# Fitting a nanobody to a DUF6894 protein

The target was a DUF6894 domain-containing protein from Methylorubrum, and the sequence used may be just one domain of it.

Target: MPRYFFDVEDGDRTVDEVGMELEGPRAAAVEAMKTLLEIGRFEVVIKDERRLTGVVRDESGKSVYRTEMAIEADWIINDGQARVPA

Starting nanobody: QVQLQESGGGVVGPGGSLRLACAFSGRTFGIKYMAWFRQTPGEERDFVAAIDRSGSDISYGDFVEGRFTITRDNAKNTVNLQMNFLKPEDTADYYCAAGYNKIVGKNPAYWGQGTQVTVSS

Co-folded model of the target and the binder:
């Protein structure tokens, strides 16, 4: 089976040197999307914006798929409240 | 999901050596670090060693004092811990772990089931 590599960017870049054998580029895209979701679930951070980018490469080193996950969040400040919780 | 399977635990005399291995499989995309932790009953897990996917960023817990060496084998998708000059206080369950961030001082995302190391006179 073809081998695919998944690089992740979350403030810094992690290059995948191991990869995974998958049936084709569509299977690699599905696994990449699932991986970003898992990273988001395990690396929860309270801040106004979080962005993860993933790129799938094939065996030739060519980028074949890109996916991005973004979270935007705000505290809701009501009358009589202090600002952002500590 | 990532699966981690430890092996190589056992019983050894003081000053002896053991080599632990961890095979990992499944959705390994995005995993930055692989590590070893240990735990004795009633205590929290202690960090033993960590290595990044490239093999160039290696960290050890203070108690290791140069006695253990973490390595990885890309062809076998494994991470190994060579443990030398073992002491009775090294007796513990040893857990393989993997994560998306540098593990030292943080919780790993995935844990293995553990392998027992017993150092007895």
């Amino acid at each position: 089976m073809p081998r695919y590599f998944f690089d992740v960017e979350d403030g810094d870049r992690t290059v995948d040197e191991v990869g995974m054998e998958l049936e084709g580029p569509r299977a690699a895209a599905v696994e990449a999307m699932k991986t970003l979701l898992e990273i988001g679930r395990f690396e929860v951070v309270i801040k106004d914006e979080r962005r993860l980018t993933g790129v799938v490469r094939d065996e030739s080193g060519k980028s074949v798929y890109r996916t991005e996950m973004a979270i935007e969040a705000d505290w809701i400040i009501n009358d009589g409240q202090a600002r952002v919780p500590a | 999901q990532v699966q981690l399977q430890e092996s190589g635990g056992g019983v050894v005399g003081p000053g002896g050596s053991l080599r632990l291995a961890c095979a990992f499989s499944g959705r390994t995309f995005g995993i930055k670090y692989m590590a070893w932790f240990r735990q004795t009953p009633g205590e929290e897990r202690d960090f033993v060693a960590a290595i990044d996917r490239s093999g160039s960023d290696i960290s050890y817990g203070d108690f290791v004092e140069g006695r253990f060496t973490i390595t990885r084998d890309n062809a076998k998708n494994t991470v190994n811990l060579q443990m030398n000059f073992l002491k009775p206080e090294d007796t513990a369950d040893y857990y393989c772990a993997a994560g998306y961030n540098k593990i030292v001082g943080k919780n790993p995302a995935y844990w293995g089931q553990g392998t027992q190391v017993t150092v007895s006179s």

The target's site combined a helical surface (Glu31, Thr35, Glu38, Ile39, Phe42), strand residues Phe6 and Val8, and loops including Asp10 to Val18, Met20 and Glu43. It mixed greasy patches with many acidic side chains.

The nanobody, numbered sequentially here rather than by an antibody scheme, began with all three binding loops in contact: CDR1 around the target's Phe6, Met20 and Glu31, CDR2 at Val18, and CDR3 around Phe42. Every structure and outcome below was computed, not measured in a lab.

## Variant 1: Thr28→Arg and Phe29→Leu

With Thr28→Arg and Phe29→Leu in CDR1, the binder was predicted to engage less tightly than the starting design. Thr28 had made no consistent contact, while Phe29 had nestled against the target's Phe6, Met20, Glu31 and Ala32. The variant could not be placed reliably. Leucine may have underfilled that patch, though the arginine could also have been responsible.

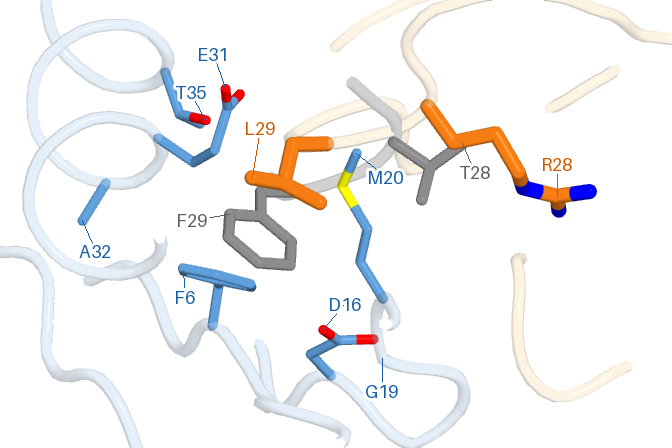
Thr28→Arg and Phe29→Leu near the target's Phe6, Met20 and Glu31, with old side chains gray, new ones orange and target residues blue. Here and below, any dashes link polar atoms that lie close in one sampled model; the text goes by what most predictions agree on, which may be fewer bonds.

## Variant 2: Tyr100→Gln

Tyr100→Gln, in CDR3, probably made a worse binder. The tyrosine had rested on the target's Ile39 and Phe42, a hydrophobic surface suited to a ring. With glutamine, no dependable binding position emerged, so the starting design stayed.

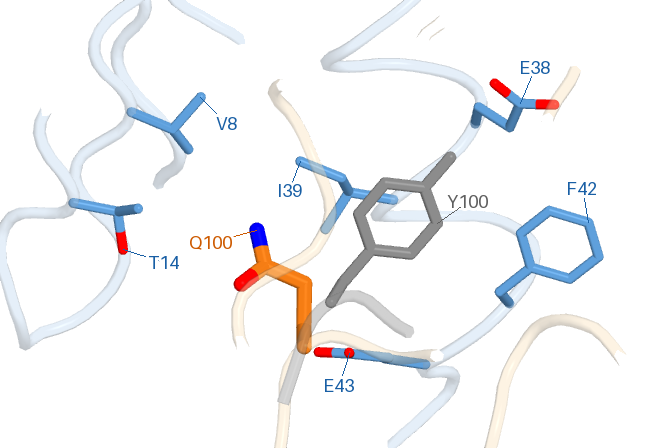
Tyr100→Gln beside the target's Ile39, Phe42 and Glu43.

## Variant 3: Arg27→Trp and Ser54→His

Modelled with the target, the Arg27→Trp and Ser54→His variant seemed a weaker binder. Arg27 had formed a salt bridge with the target's Glu31, despite lying against the like-charged Lys34, while Ser54 in CDR2 only grazed Glu17. Losing the charge pair may have hurt, but the variant's placement was too uncertain to tell.

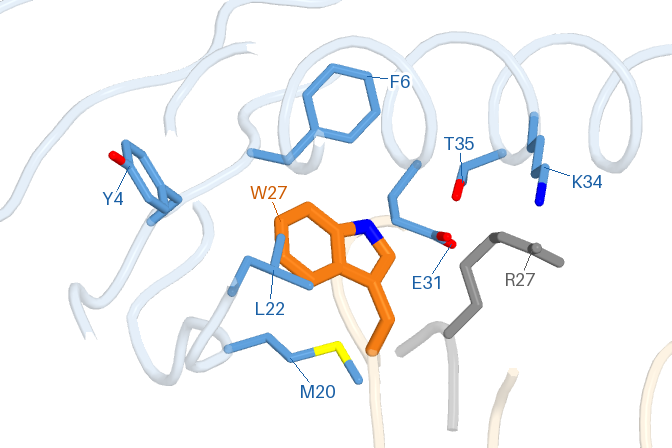
Arg27→Trp near the target's Glu31, Lys34 and Thr35.

## Variant 4: Arg53→His

With Arg53→His in CDR2, the complex was expected to be more stable. Arginine had leaned on the target's Val18, whereas histidine lay against Thr14 and hydrogen-bonded to the backbone of Val15. A compact polar ring may suit this exposed backbone better than a long, flexible chain.

The whole binder shifted. Its Phe29 traded the target's Glu31 for Asp16, its Lys32 left Thr14 and bonded to the backbone of Asp10, and its framework residue Asn77 reached Val18. This became the best design so far.

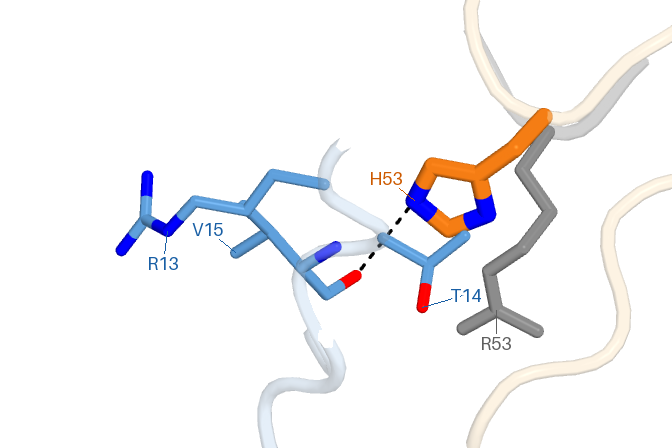
Arg53→His by the target's Arg13, Thr14 and Val15, with the old binder laid onto the new pose.

## Variant 5: Phe29→Trp and Asn101→Ser

The model suggested that Phe29→Trp with Asn101→Ser loosened binding. Tryptophan kept phenylalanine's packing on the target's Phe6, Met20 and Thr35, reached Glu31 and hydrogen-bonded to Asp16. In CDR3, serine preserved asparagine's hydrogen bond to the target's Glu43 but no longer packed against it. That loss might have mattered, although neither substitution was isolated.

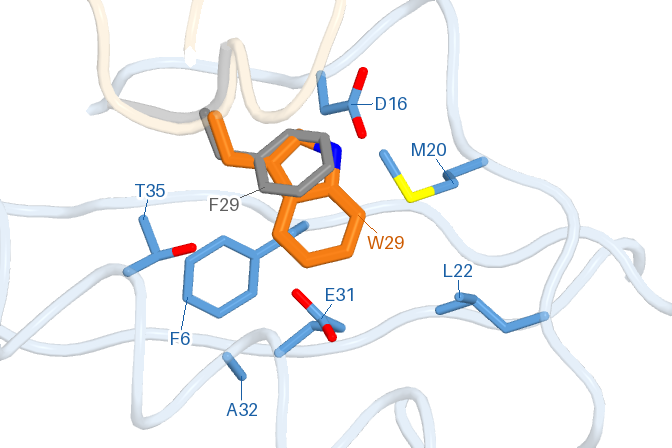
Phe29→Trp among the target's Phe6, Asp16, Met20 and Thr35.

## Variant 6: Phe29→His

The binder bearing Phe29→His was predicted to hold about as tightly as the best design so far. Histidine still touched the target's Phe6, Met20 and Thr35, and exchanged Asp16 for packing and a hydrogen bond at Glu31. The polar bond may have offset a less greasy ring. Phe29 stayed.

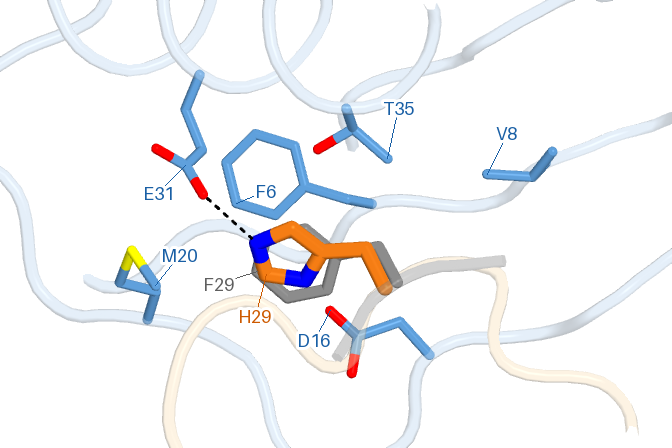
Phe29→His among the target's Phe6, Met20, Glu31 and Thr35.

## Variant 7: Tyr100→Phe and Tyr110→Gly

Tyr100→Phe with Tyr110→Gly probably made a far worse binder. Tyr100 had covered the target's Ile39, Phe42 and Glu43, while Tyr110, also in CDR3, met Phe42 and hydrogen-bonded to Glu38. No trustworthy arrangement was found for the variant. Glycine was the more drastic change, removing a ring and adding flexibility, but its share of the loss was unknown.

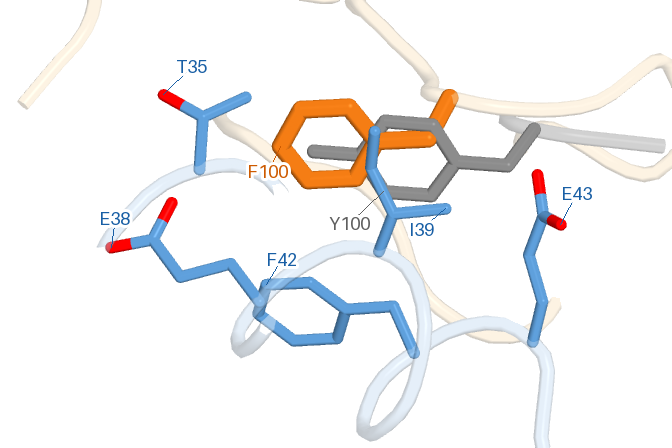
Tyr100→Phe near the target's Ile39, Phe42 and Glu43.

## Variant 8: Lys32→Arg

In the modelled complex, Lys32→Arg appeared to weaken binding. This CDR1 lysine had formed salt bridges with the target's Asp10 and Asp12 and bonded to Asp10's backbone. Arginine kept the Asp10 bridge, lost the one to Asp12, and hydrogen-bonded to Asp12's backbone and Thr14. The binder's Asn77 also left the target's Val18. The charge was unchanged, so the broader tip perhaps fitted this acidic loop less well.

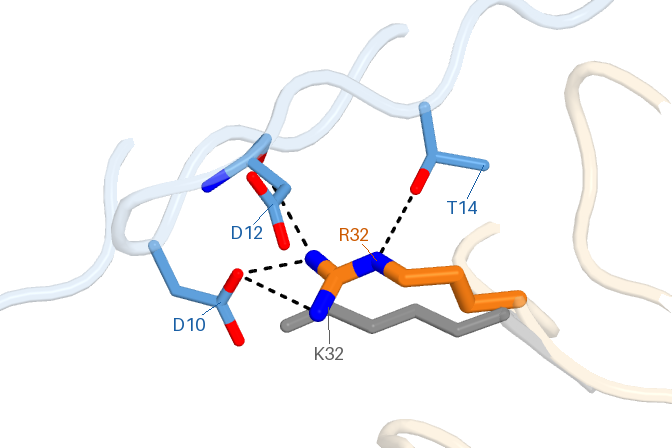
Lys32→Arg beside the target's Asp10, Asp12 and Thr14.

## Variant 9: Gly30→Trp and Tyr110→Asn

Given Gly30→Trp and Tyr110→Asn, the complex was expected to be much less stable. Gly30 in CDR1 had skimmed the target's Val8, Thr14 and Ile39, possibly leaving no room for tryptophan. Asparagine removed the binder's Tyr110 ring from the target's Phe42. Either could explain why the model could not settle on a placement.

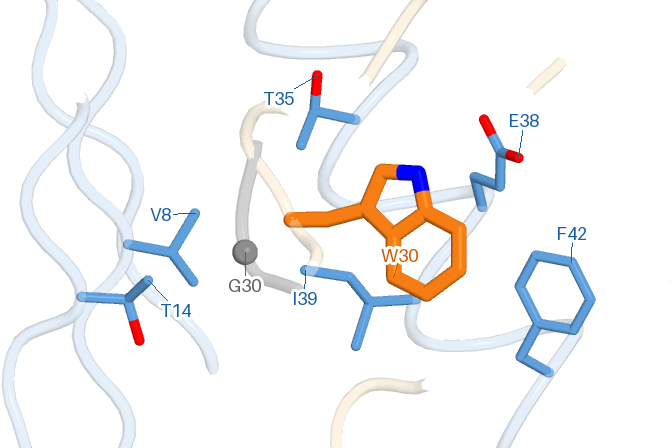
Gly30→Trp near the target's Val8, Thr14 and Ile39.

## Variant 10: Phe29→Trp and Tyr100→Gln

The model indicated that Phe29→Trp with Tyr100→Gln tightened binding. Tryptophan retained the target's Phe6, Asp16, Met20 and Thr35, added Glu31 and hydrogen-bonded to Thr35. Glutamine gave up Phe42 but stayed against Ile39 and Glu43, gaining a hydrogen bond to Asp10 and a backbone one with Glu43. The binder's Arg27 lost both its bridge to the target's Glu31 and its contact with the like-charged Lys34.

Both substitutions had appeared in losing variants, but tryptophan had then been paired with Ser101, and glutamine had preceded His53 and the shift in pose. Context evidently mattered. The pair was carried forward, with neither creditable alone.

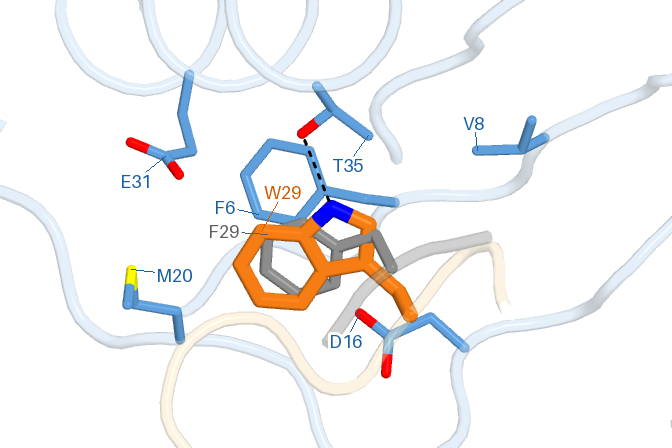
Phe29→Trp among the target's Phe6, Met20, Glu31 and Thr35.

## Variant 11: Gly99→Leu

With Gly99→Leu, the binder was predicted to engage far less tightly than the best design so far. This CDR3 glycine had only brushed the target's Glu43. The variant had no convincing docked position, perhaps because a side chain crowded the interface or bent the loop.

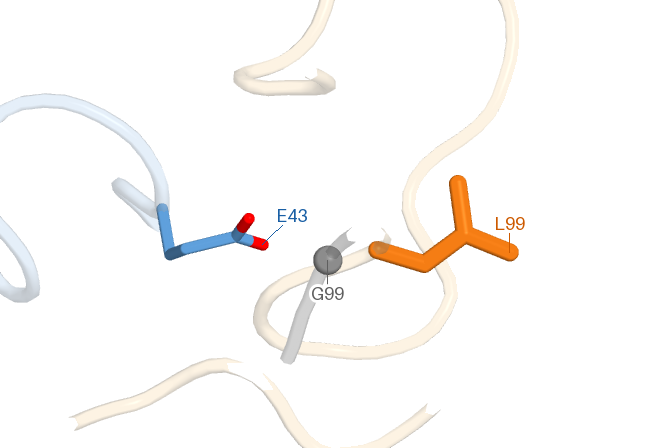
Gly99→Leu near the target's Glu43, with the variant laid onto the earlier design's pose.

## Variant 12: Trp29→Phe and Gly99→Tyr

Trp29→Phe with Gly99→Tyr was probably a much worse binder, and its placement was unresolved. Phenylalanine could not supply tryptophan's hydrogen bond to the target's Thr35, but it had served in earlier designs. Given the leucine result, bulk at the binder's position 99, beside the target's Glu43, was the likelier problem.

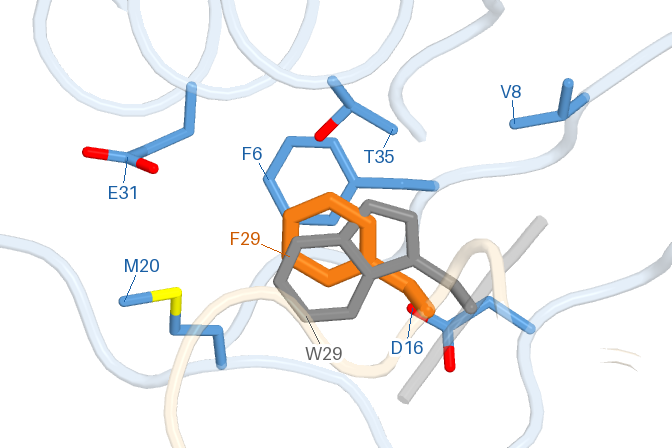
Trp29→Phe among the target's Phe6, Met20 and Thr35.

## Variant 13: His53→Arg and Asn101→Ser

The His53→Arg and Asn101→Ser variant looked far weaker when modelled. His53 had lain along the target's Thr14 and Val15, bonding to the latter's backbone, and Asn101 had hydrogen-bonded to Glu43. The new geometry was uncertain. The result agreed with the earlier preference for histidine, though serine may have contributed.

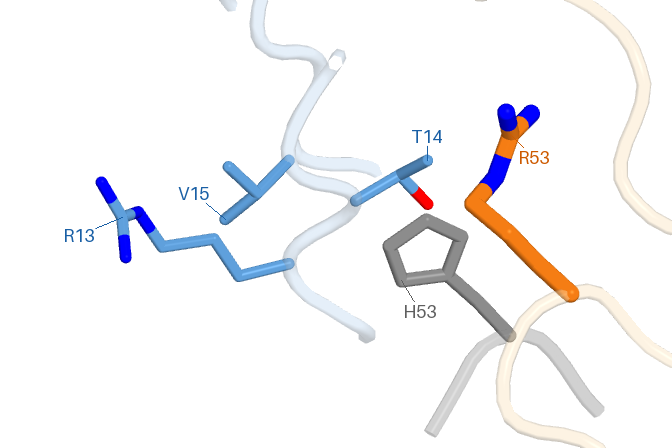
His53→Arg by the target's Arg13, Thr14 and Val15.

## Variant 14: Lys32→Arg and Ala109→Met

With Lys32→Arg and Ala109→Met, the complex was expected to be far less stable. Arginine kept lysine's bond to the backbone of the target's Asp10, lost the packing there and gained a salt bridge to Asp12. In CDR3, methionine extended alanine's contact with the target's Phe42 to Glu38 and Ile39. The binder's Gln100 lost its hydrogen bond to the target's Asp10, but these contacts did not readily explain so large a drop.

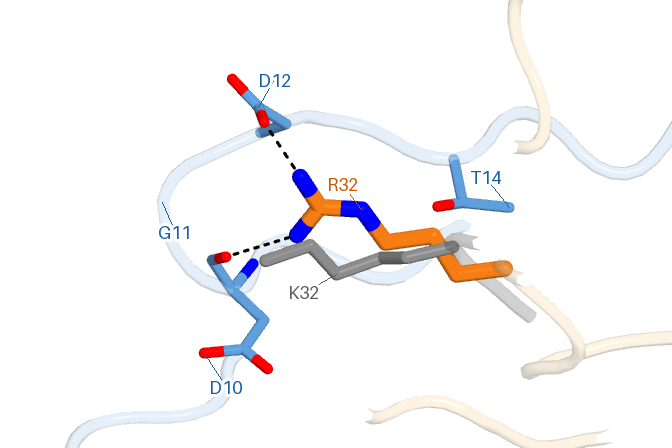
Lys32→Arg beside the target's Asp10, Asp12 and Thr14.

## Variant 15: Gln100→Met and Tyr110→Phe

Modelling suggested that Gln100→Met with Tyr110→Phe greatly loosened binding, and it gave no reliable structure. Methionine could not replace glutamine's side-chain hydrogen bonding near the target's Asp10, a plausible cost. Phenylalanine removed only the hydroxyl from a ring that had rested on the target's Phe42.

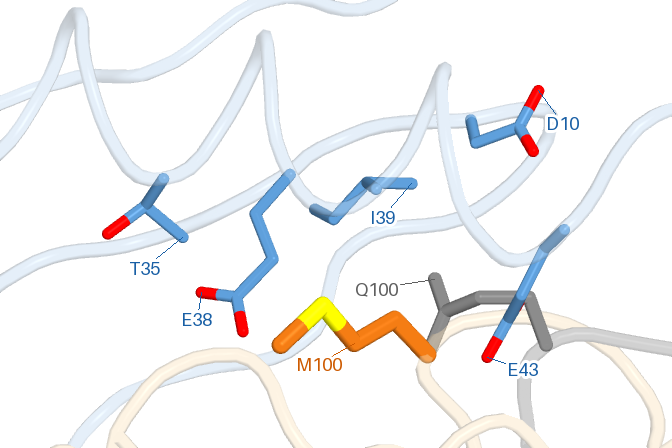
Gln100→Met near the target's Asp10, Ile39 and Glu43.

## Variant 16: Gly30→Glu

The binder carrying Gly30→Glu was predicted to hold far less tightly, and could not be positioned with confidence. Glycine had sat just against the target's Val8, Thr14 and Ile39. Glutamate brought charge to a largely nonpolar spot, but the earlier result with tryptophan suggested that lack of space could account for both.

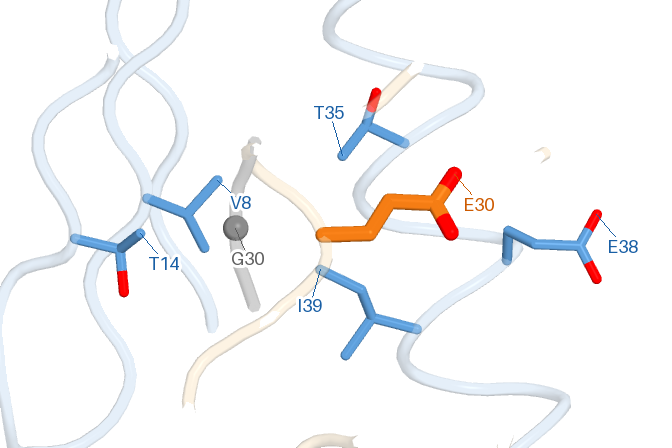
Gly30→Glu near the target's Val8, Thr14 and Ile39.

## Variant 17: Ala109→Pro and Tyr110→Phe

Ala109→Pro with Tyr110→Phe probably made a better binder. Both positions kept their contact with the target's Phe42, while proline added Glu43 and phenylalanine added Glu38. The binder's Lys32 stopped packing on the target's Asp12. Proline may have stiffened CDR3, though the substitutions were not separated. Both were kept, and phenylalanine's acceptance here pointed toward methionine as the trouble in variant 15.

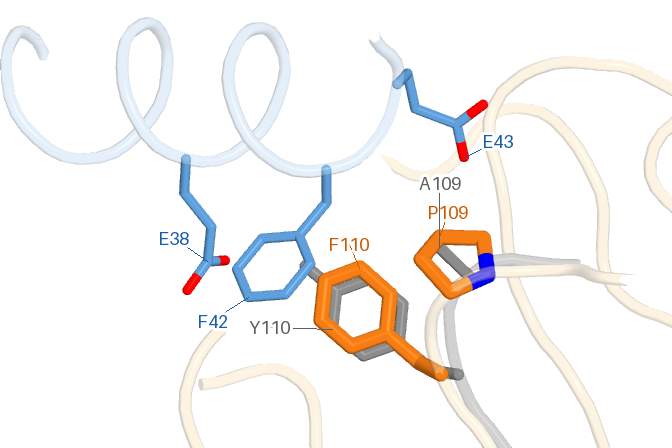
Ala109→Pro and Tyr110→Phe against the target's Glu38, Phe42 and Glu43.

## What this target wants

Variant 17 was the best overall, combining Phe29→Trp, Arg53→His, Tyr100→Gln, Ala109→Pro and Tyr110→Phe. It was predicted to bind far better than the start, with moderate confidence in its interface.

Final nanobody: QVQLQESGGGVVGPGGSLRLACAFSGRTWGIKYMAWFRQTPGEERDFVAAIDHSGSDISYGDFVEGRFTITRDNAKNTVNLQMNFLKPEDTADYYCAAGQNKIVGKNPPFWGQGTQVTVSS

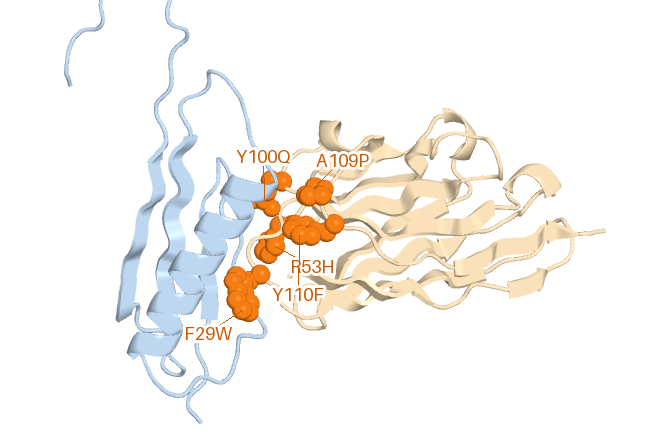
The final complex, with the target pale blue, the binder pale orange and side chains differing from the start as orange spheres.

In CDR1, the predictions favored an aromatic ring at binder position 29 for the target's Phe6 and Met20 patch, with tryptophan also bonding to Thr35. They preferred lysine to arginine at 32, facing the target's Asp10, and the binder's Arg27 ended up paired with the target's Glu38. In CDR2, they favored histidine at 53 against the target's Thr14 and Val15 backbone.

In CDR3, they favored glutamine at 100, in the company of Trp29 and His53, spanning the target's Asp10, Ile39 and Glu43. Proline at 109 and an aromatic ring at 110 together covered the target's Phe42.

The predictions argued most clearly against replacing the binder's Gly30 or Gly99 with bulky residues. Dropping the ring at 110 and shortening Asn101 to serine also looked unfavorable, though both were tried only alongside other substitutions.